The target is a DksA/TraR C4-type zinc finger domain-containing protein from Gammaproteobacteria. The binding site is mostly helical, mixing hydrophobic patches with polar side chains and a loop tyrosine.

Target sequence: MRYDNPMGDELSPAQLTELESDLHDLKTSLEDLLIATETGAKPVSLRENTGRLSRMDEMHNQSILLANRNVTRNRLKQVIAAIERIKQDDFGFCTNCDGVICLNRLKAYPEANLCLDCQSEHEKTDDT

Starting minibinder, 64 residues: QKKLKIAFLIFQNQYIEYKRQGKLTKEKFEEILEEFLEAIKKSGDKDAEKYLDKAADLYDEFKQ

The structures and binding effects here are model predictions, so experiments could tell a different story.

Initially, the binder's first helix makes most of the contacts. Its Leu9 and Ile10 meet target Leu30 and Leu33 respectively, its Gln12 and Asn13 hydrogen-bond to target Arg75, and its Ile16 lies against target Val71, Arg75 and Tyr109. On helix 3, binder Leu58 and Glu61 reach target Tyr109 and Leu116. Each trial modifies the incumbent, the best design so far.

## Trial 1: Charged positions

What does R20H/K54S/E61R do to binding?

Prediction: It weakens binding, so the starting design stays. Binder Arg20 and Lys54 only graze the target, while Glu61 rests on target Leu116. Reversing that residue's charge may be unfavorable, but the variant cannot be placed reliably, leaving the cause open.

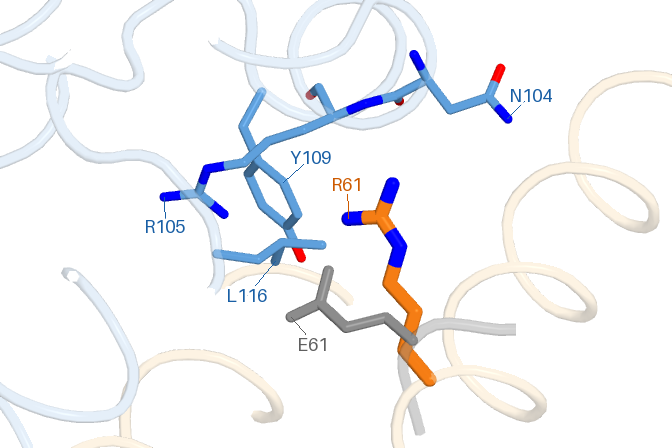
E61R, with the old side chain gray, the new one orange, and target Asn104, Arg105, Tyr109 and Leu116 blue. Dashes in these pictures mark polar contacts in a single prediction; the text counts only contacts that most of the models share.

## Trial 2: Glutamine to leucine

What happens to affinity when Q14L is introduced?

Prediction: Affinity rises, and Q14L is kept. On binder helix 1, Gln14 only brushes target Asn68, whereas leucine settles against target Ile64. Turning a marginal contact into a firm one probably explains the gain.

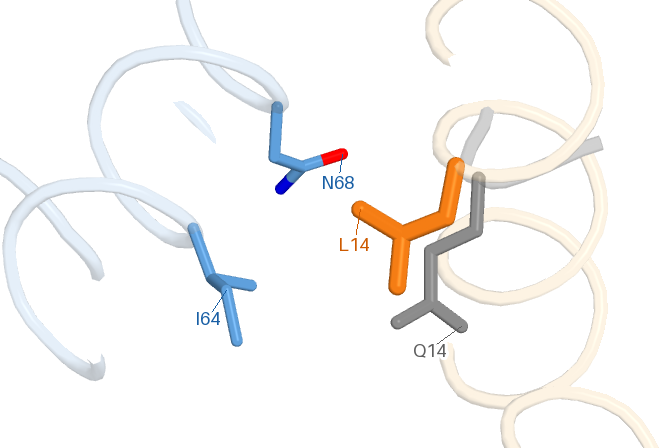
Q14L beside target Ile64 and Asn68.

## Trial 3: Across the binding face

What is the binding outcome of L9M/I16E/E61I?

Prediction: Severely impaired binding, and the incumbent stands. Binder Leu9 normally nestles against target Leu26, Ser29 and Leu30, and binder Ile16 against Val71, Arg75 and Tyr109, which binder Glu61 also skims. The variant has no dependable pose. Burying a charge at position 16 is a plausible cause, though not an isolated one.

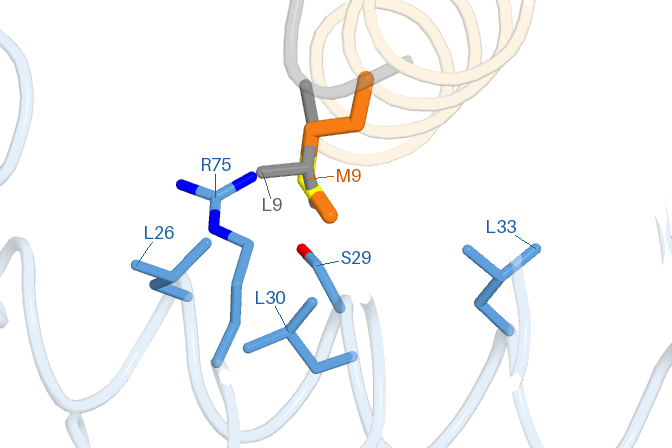
L9M among target Leu26, Ser29, Leu30 and Leu33.

## Trial 4: Early in helix 1

What does K5R do to binding?

Prediction: Nothing notable; binding holds steady, and Lys5 stays. The binder shifts, and arginine lies more fully against target Asp25 and Ser29 than lysine does, without a clear benefit.

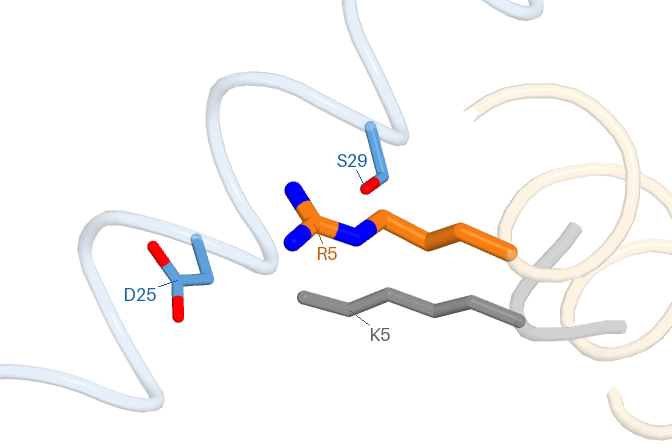
K5R beside target Asp25 and Ser29.

## Trial 5: Asparagine to histidine

What happens to affinity with N13H?

Prediction: Affinity falls sharply, so Asn13 stays. This binder residue hydrogen-bonds to target Asn68, Thr72 and Arg75, and with histidine no reliable pose emerges. Asparagine's compact amide both donates and accepts hydrogen bonds, in a geometry the ring probably cannot reproduce.

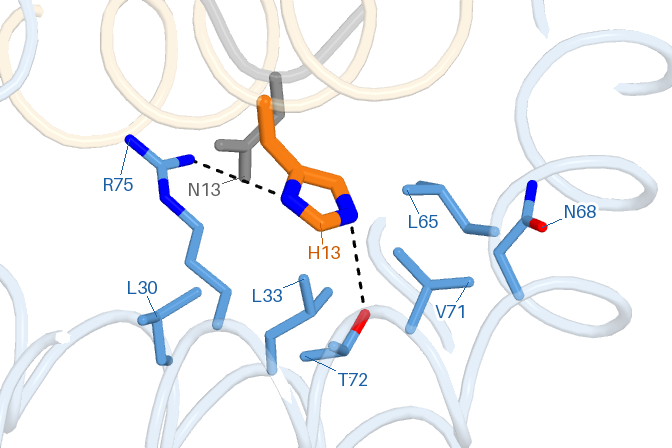
N13H among target Asn68, Val71, Thr72 and Arg75.

## Trial 6: Helices 1 and 3

How does binding fare with I10M/R20Q/D57I?

Prediction: Improved binding, giving a new incumbent. Binder Asp57 has no lasting partner, but Ile57 rests against target Asn104 and Ala108. Binder Met10 gives up target Leu33 for a light touch on Leu46, and binder Gln20 grazes target Val71.

The pose shifts, adding contacts that include a hydrogen bond from binder Lys54 to target Lys107's backbone. Better seating of helix 3 may help, though no substitution can claim sole credit.

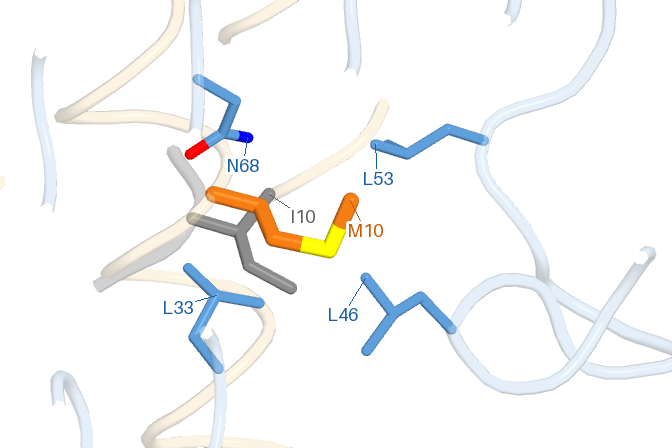
I10M near target Leu33, Leu46, Leu53 and Asn68.

## Trial 7: Two lysines

What does K50G/K54M do to binding?

Prediction: Binding holds steady, and neither substitution is kept. Binder helix 3 loses Lys50's salt bridge to target Asp22 and Lys54's hydrogen bond to target Lys107, which Met54 only brushes. New contacts in the shifted pose, including binder Met10 against target Asn68, may compensate.

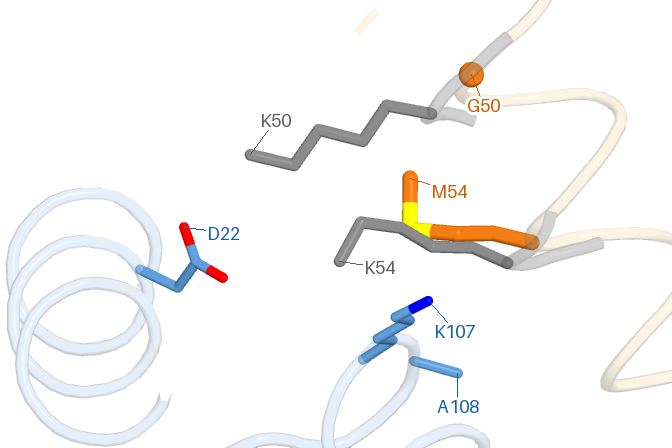
K50G/K54M with target Asp22, Lys107 and Ala108.

## Trial 8: Along helix 1

What happens to affinity when K3F/M10F/E17N is introduced?

Prediction: Affinity holds steady, and the incumbent remains. Binder Phe3 finds target Ser45, and binder Phe10 spreads across target Leu46, Ile64, Leu65 and Asn68. Binder Asn17 sits more loosely on target Ala67 than glutamate does. The added aromatic contact brings no net gain in this combination.

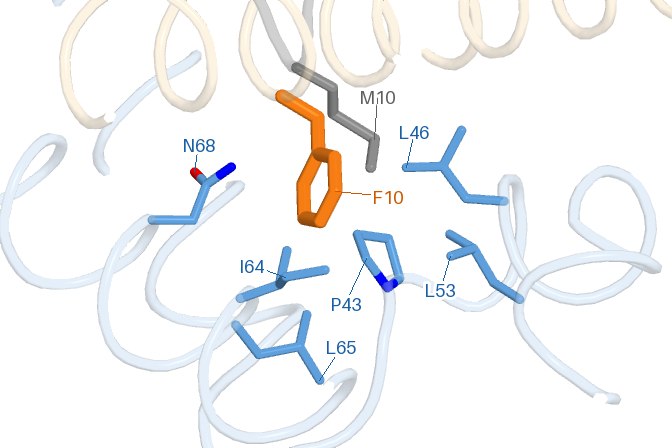
M10F among target Leu46, Ile64, Leu65 and Asn68.

## Trial 9: Lysine to arginine

What is the binding outcome of K19R?

Prediction: Improved binding, and K19R carries forward. On binder helix 1, Arg19 preserves lysine's salt bridge to target Glu123 and adds a hydrogen bond to target Tyr109. Its broad guanidinium group probably helps by serving both partners at once.

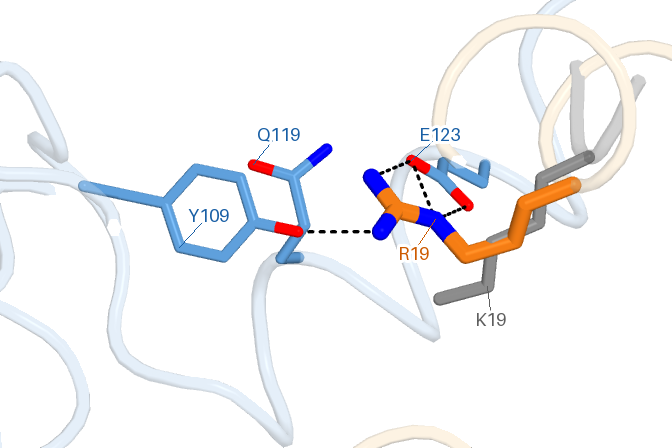
K19R with target Tyr109, Gln119 and Glu123.

## Trial 10: Glutamate to tyrosine

What does E17Y do to binding?

Prediction: Nothing notable, so Glu17 stays. Either binder side chain leans on target Ala67, suggesting that this contact needs neither a negative charge nor a large ring.

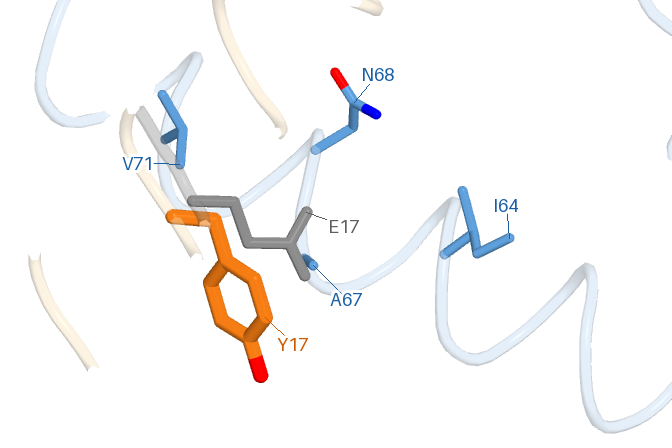
E17Y near target Ile64, Ala67, Asn68 and Val71.

## Trial 11: Helices 2 and 3

What happens to affinity with E35R/L58V?

Prediction: Affinity falls, and both substitutions are dropped. Binder position 35 has no stable target contact either way. Val58, shorter than leucine, scarcely reaches target Tyr109, and binder Arg19 loses its hydrogen bond to that tyrosine. A looser fit around the ring is the likelier explanation.

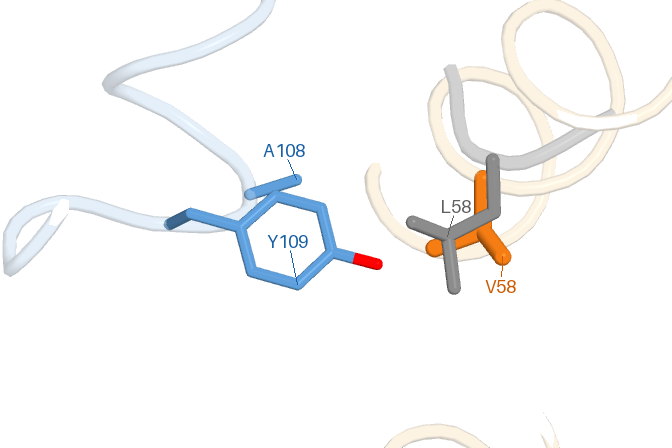
L58V beside target Ala108 and Tyr109.

## Trial 12: Two histidines

How does binding fare with I6H/E17H?

Prediction: Improved binding, and both join the incumbent. Binder His6 grazes target Ser29, as isoleucine does, and now Asp32 too. Binder His17 keeps glutamate's contact with target Ala67. These small differences do not explain the gain.

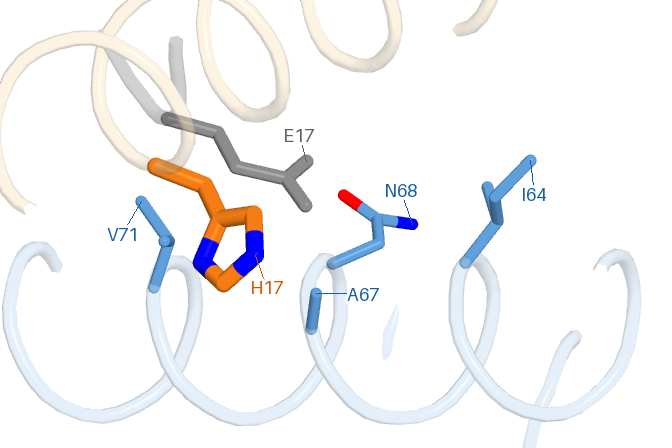
E17H near target Ile64, Ala67, Asn68 and Val71.

## Trial 13: Asparagine to methionine

What does N13M do to binding?

Prediction: It weakens binding and is discarded. In a shifted pose, binder Met13 lies against target Leu65, Val71 and Arg75, but asparagine's hydrogen bonds are gone. As with histidine, the replacement seems unable to satisfy this polar patch.

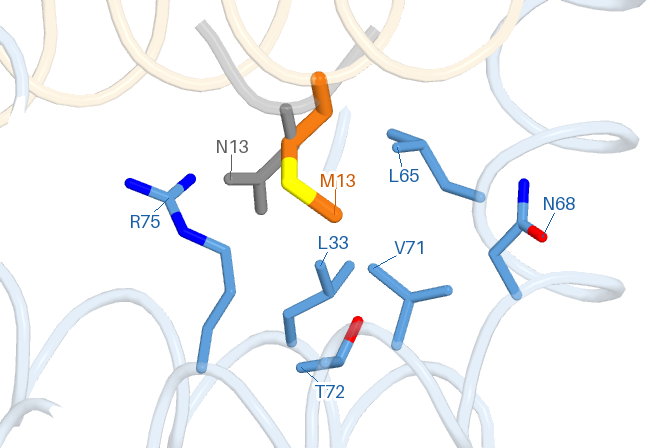
N13M among target Leu65, Asn68, Val71, Thr72 and Arg75.

## Trial 14: Two phenylalanines

What happens to affinity when H6F/M10F is introduced?

Prediction: Affinity holds steady, so neither is kept. Binder Phe6 replaces histidine's glancing contacts with closer ones to target Asp32 and Leu33. Binder Phe10 retains target Asn68 and adds Leu33 and Leu65. Again, extra aromatic surface brings no clear advantage.

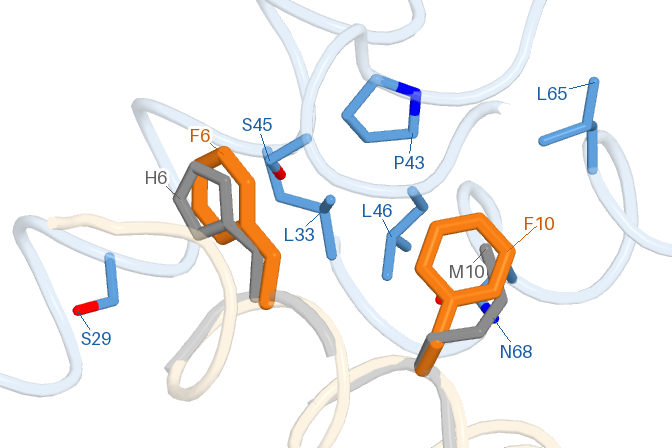
H6F/M10F with target Ser29, Leu33, Leu65 and Asn68.

## Trial 15: Redistributing charge

What is the binding outcome of K5R/L14D/K54L?

Prediction: Improved binding, and all three carry forward. Binder Arg5 adds a hydrogen bond to target Ser29, while binder Asp14 trades packing against target Ile64 for a hydrogen bond to Asn68. Binder Leu54 rests against target Lys107 instead of bonding to its backbone.

Binder His6 and Met10 also close onto target Leu33, and Met10's backbone bonds to target Asn68, although binder Ile57 loses target Ala108. The richer polar network may drive the gain. K5R alone makes little difference in trial 4, so its share is uncertain.

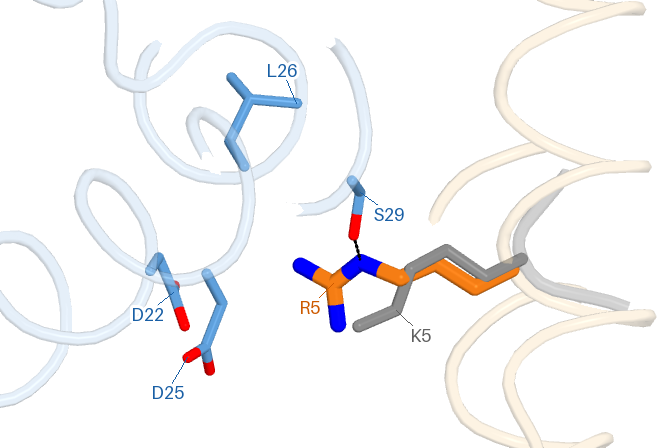
K5R near target Asp22, Asp25, Leu26 and Ser29.

## Trial 16: Tyrosine to leucine

What does Y18L do to binding?

Prediction: It greatly weakens binding, so Tyr18 stays. This binder residue only skims target Ile64, and leucine makes no lasting contact. Yet the pose shifts, and binder Arg19 loses its hydrogen bond to target Tyr109. The tyrosine may help position helix 1, since its direct contact seems too slight to explain the drop.

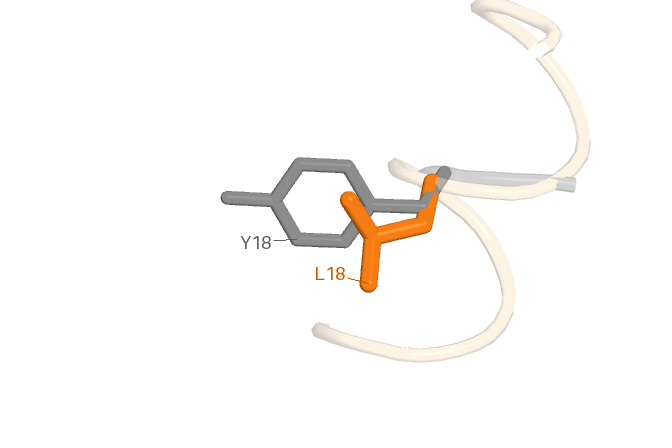
Y18L, with the old binder overlaid on the new pose and no target residue near enough to draw.

## Trial 17: Positions 15 and 17

What happens to affinity with Y15F/H17R?

Prediction: Affinity falls, and the incumbent stands. Binder position 15 still grazes target Tyr109, and position 17 still meets target Ala67. However, binder Arg19 and Glu61 lose their hydrogen bonds to Tyr109, and binder Leu9 leaves target Leu26. The damage appears indirect and could stem from either substitution.

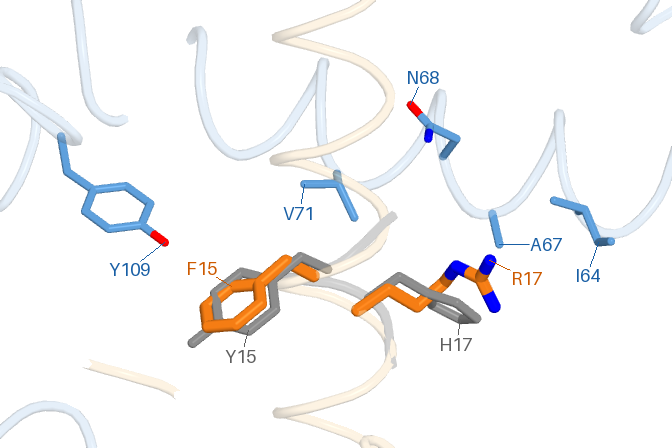
Y15F/H17R with target Ile64, Ala67, Val71 and Tyr109.

## Trial 18: Helices 1 and 2

How does binding fare with I16Y/K42N?

Prediction: Severely impaired binding, and neither is kept. Binder position 42 has no regular target partner before or after. Binder Tyr16 retains target Val71 and Tyr109 but loses Arg75, while binder Met10 and Asn13 lose hydrogen bonds to target Asn68. The ring is probably too bulky for isoleucine's place.

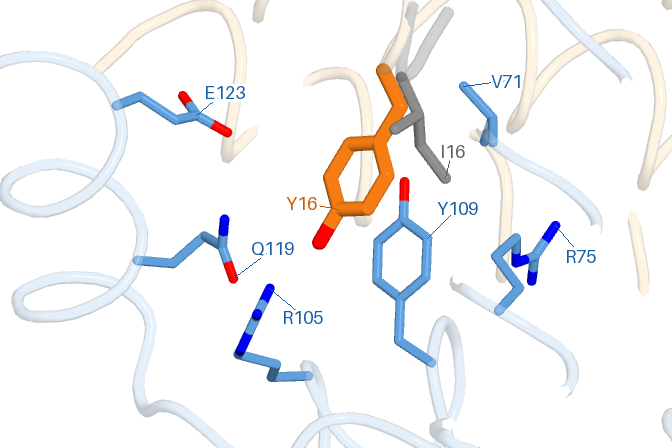
I16Y among target Val71, Arg75 and Tyr109.

## Trial 19: Tyrosine to proline

What does Y15P do to binding?

Prediction: It greatly weakens binding and is rejected. Binder position 15 loses its light contact with target Tyr109, and binder Arg19 its hydrogen bond there. Binder Leu9 and Ile16 slip from target Leu26 and Arg75 respectively. Proline lacks the backbone hydrogen that helical bonding needs, so it probably distorts helix 1.

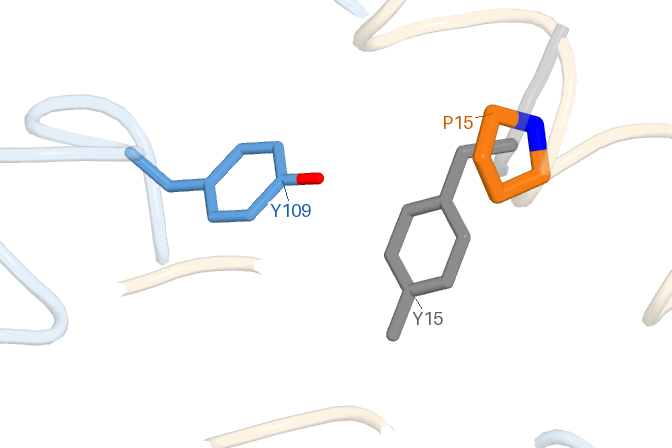
Y15P beside target Tyr109.

## What this target wants

The best design comes from trial 15 and is predicted to bind far better than the start. It carries K5R/I6H/I10M/Q14D/E17H/K19R/R20Q/K54L/D57I.

Final sequence: QKKLRHAFLMFQNDYIHYRQQGKLTKEKFEEILEEFLEAIKKSGDKDAEKYLDLAAILYDEFKQ

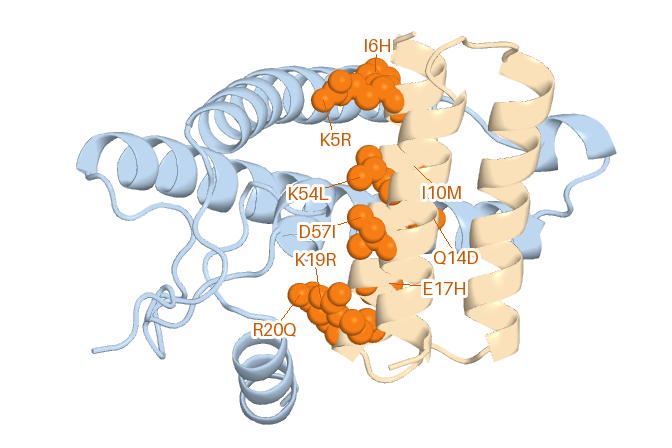
The final complex, with the target pale blue, the binder pale orange and side chains that differ from the start as orange spheres.

The predictions favor an intact first helix with a polar center between hydrophobic anchors. Binder Gln12, Asn13 and Asp14 supply hydrogen bonds to the target patch of Asn68, Thr72 and Arg75, with asparagine preferred over both alternatives tried at 13. On one side, binder Leu9 and Met10 cover target Leu26, Leu30 and Leu33. On the other, binder Ile16 offers a compact aliphatic fit against target Val71, Arg75 and Tyr109.

They also favor surrounding target Tyr109, with binder Leu58 against it and binder Arg19 and Glu61 hydrogen-bonding to it while forming salt bridges to target Glu123 and Arg105 respectively. Hydrophobic residues at binder positions 54 and 57 appear to suit the neighboring surface, although both arrive alongside other substitutions.

The modelled outcomes argue against proline within helix 1 and for keeping binder Tyr15 and Tyr18, despite their slight contacts. Combined substitutions also suggest avoiding charge or bulk at position 16 and a shorter side chain at 58. Phenylalanines early in helix 1 add contact without a predicted gain in affinity.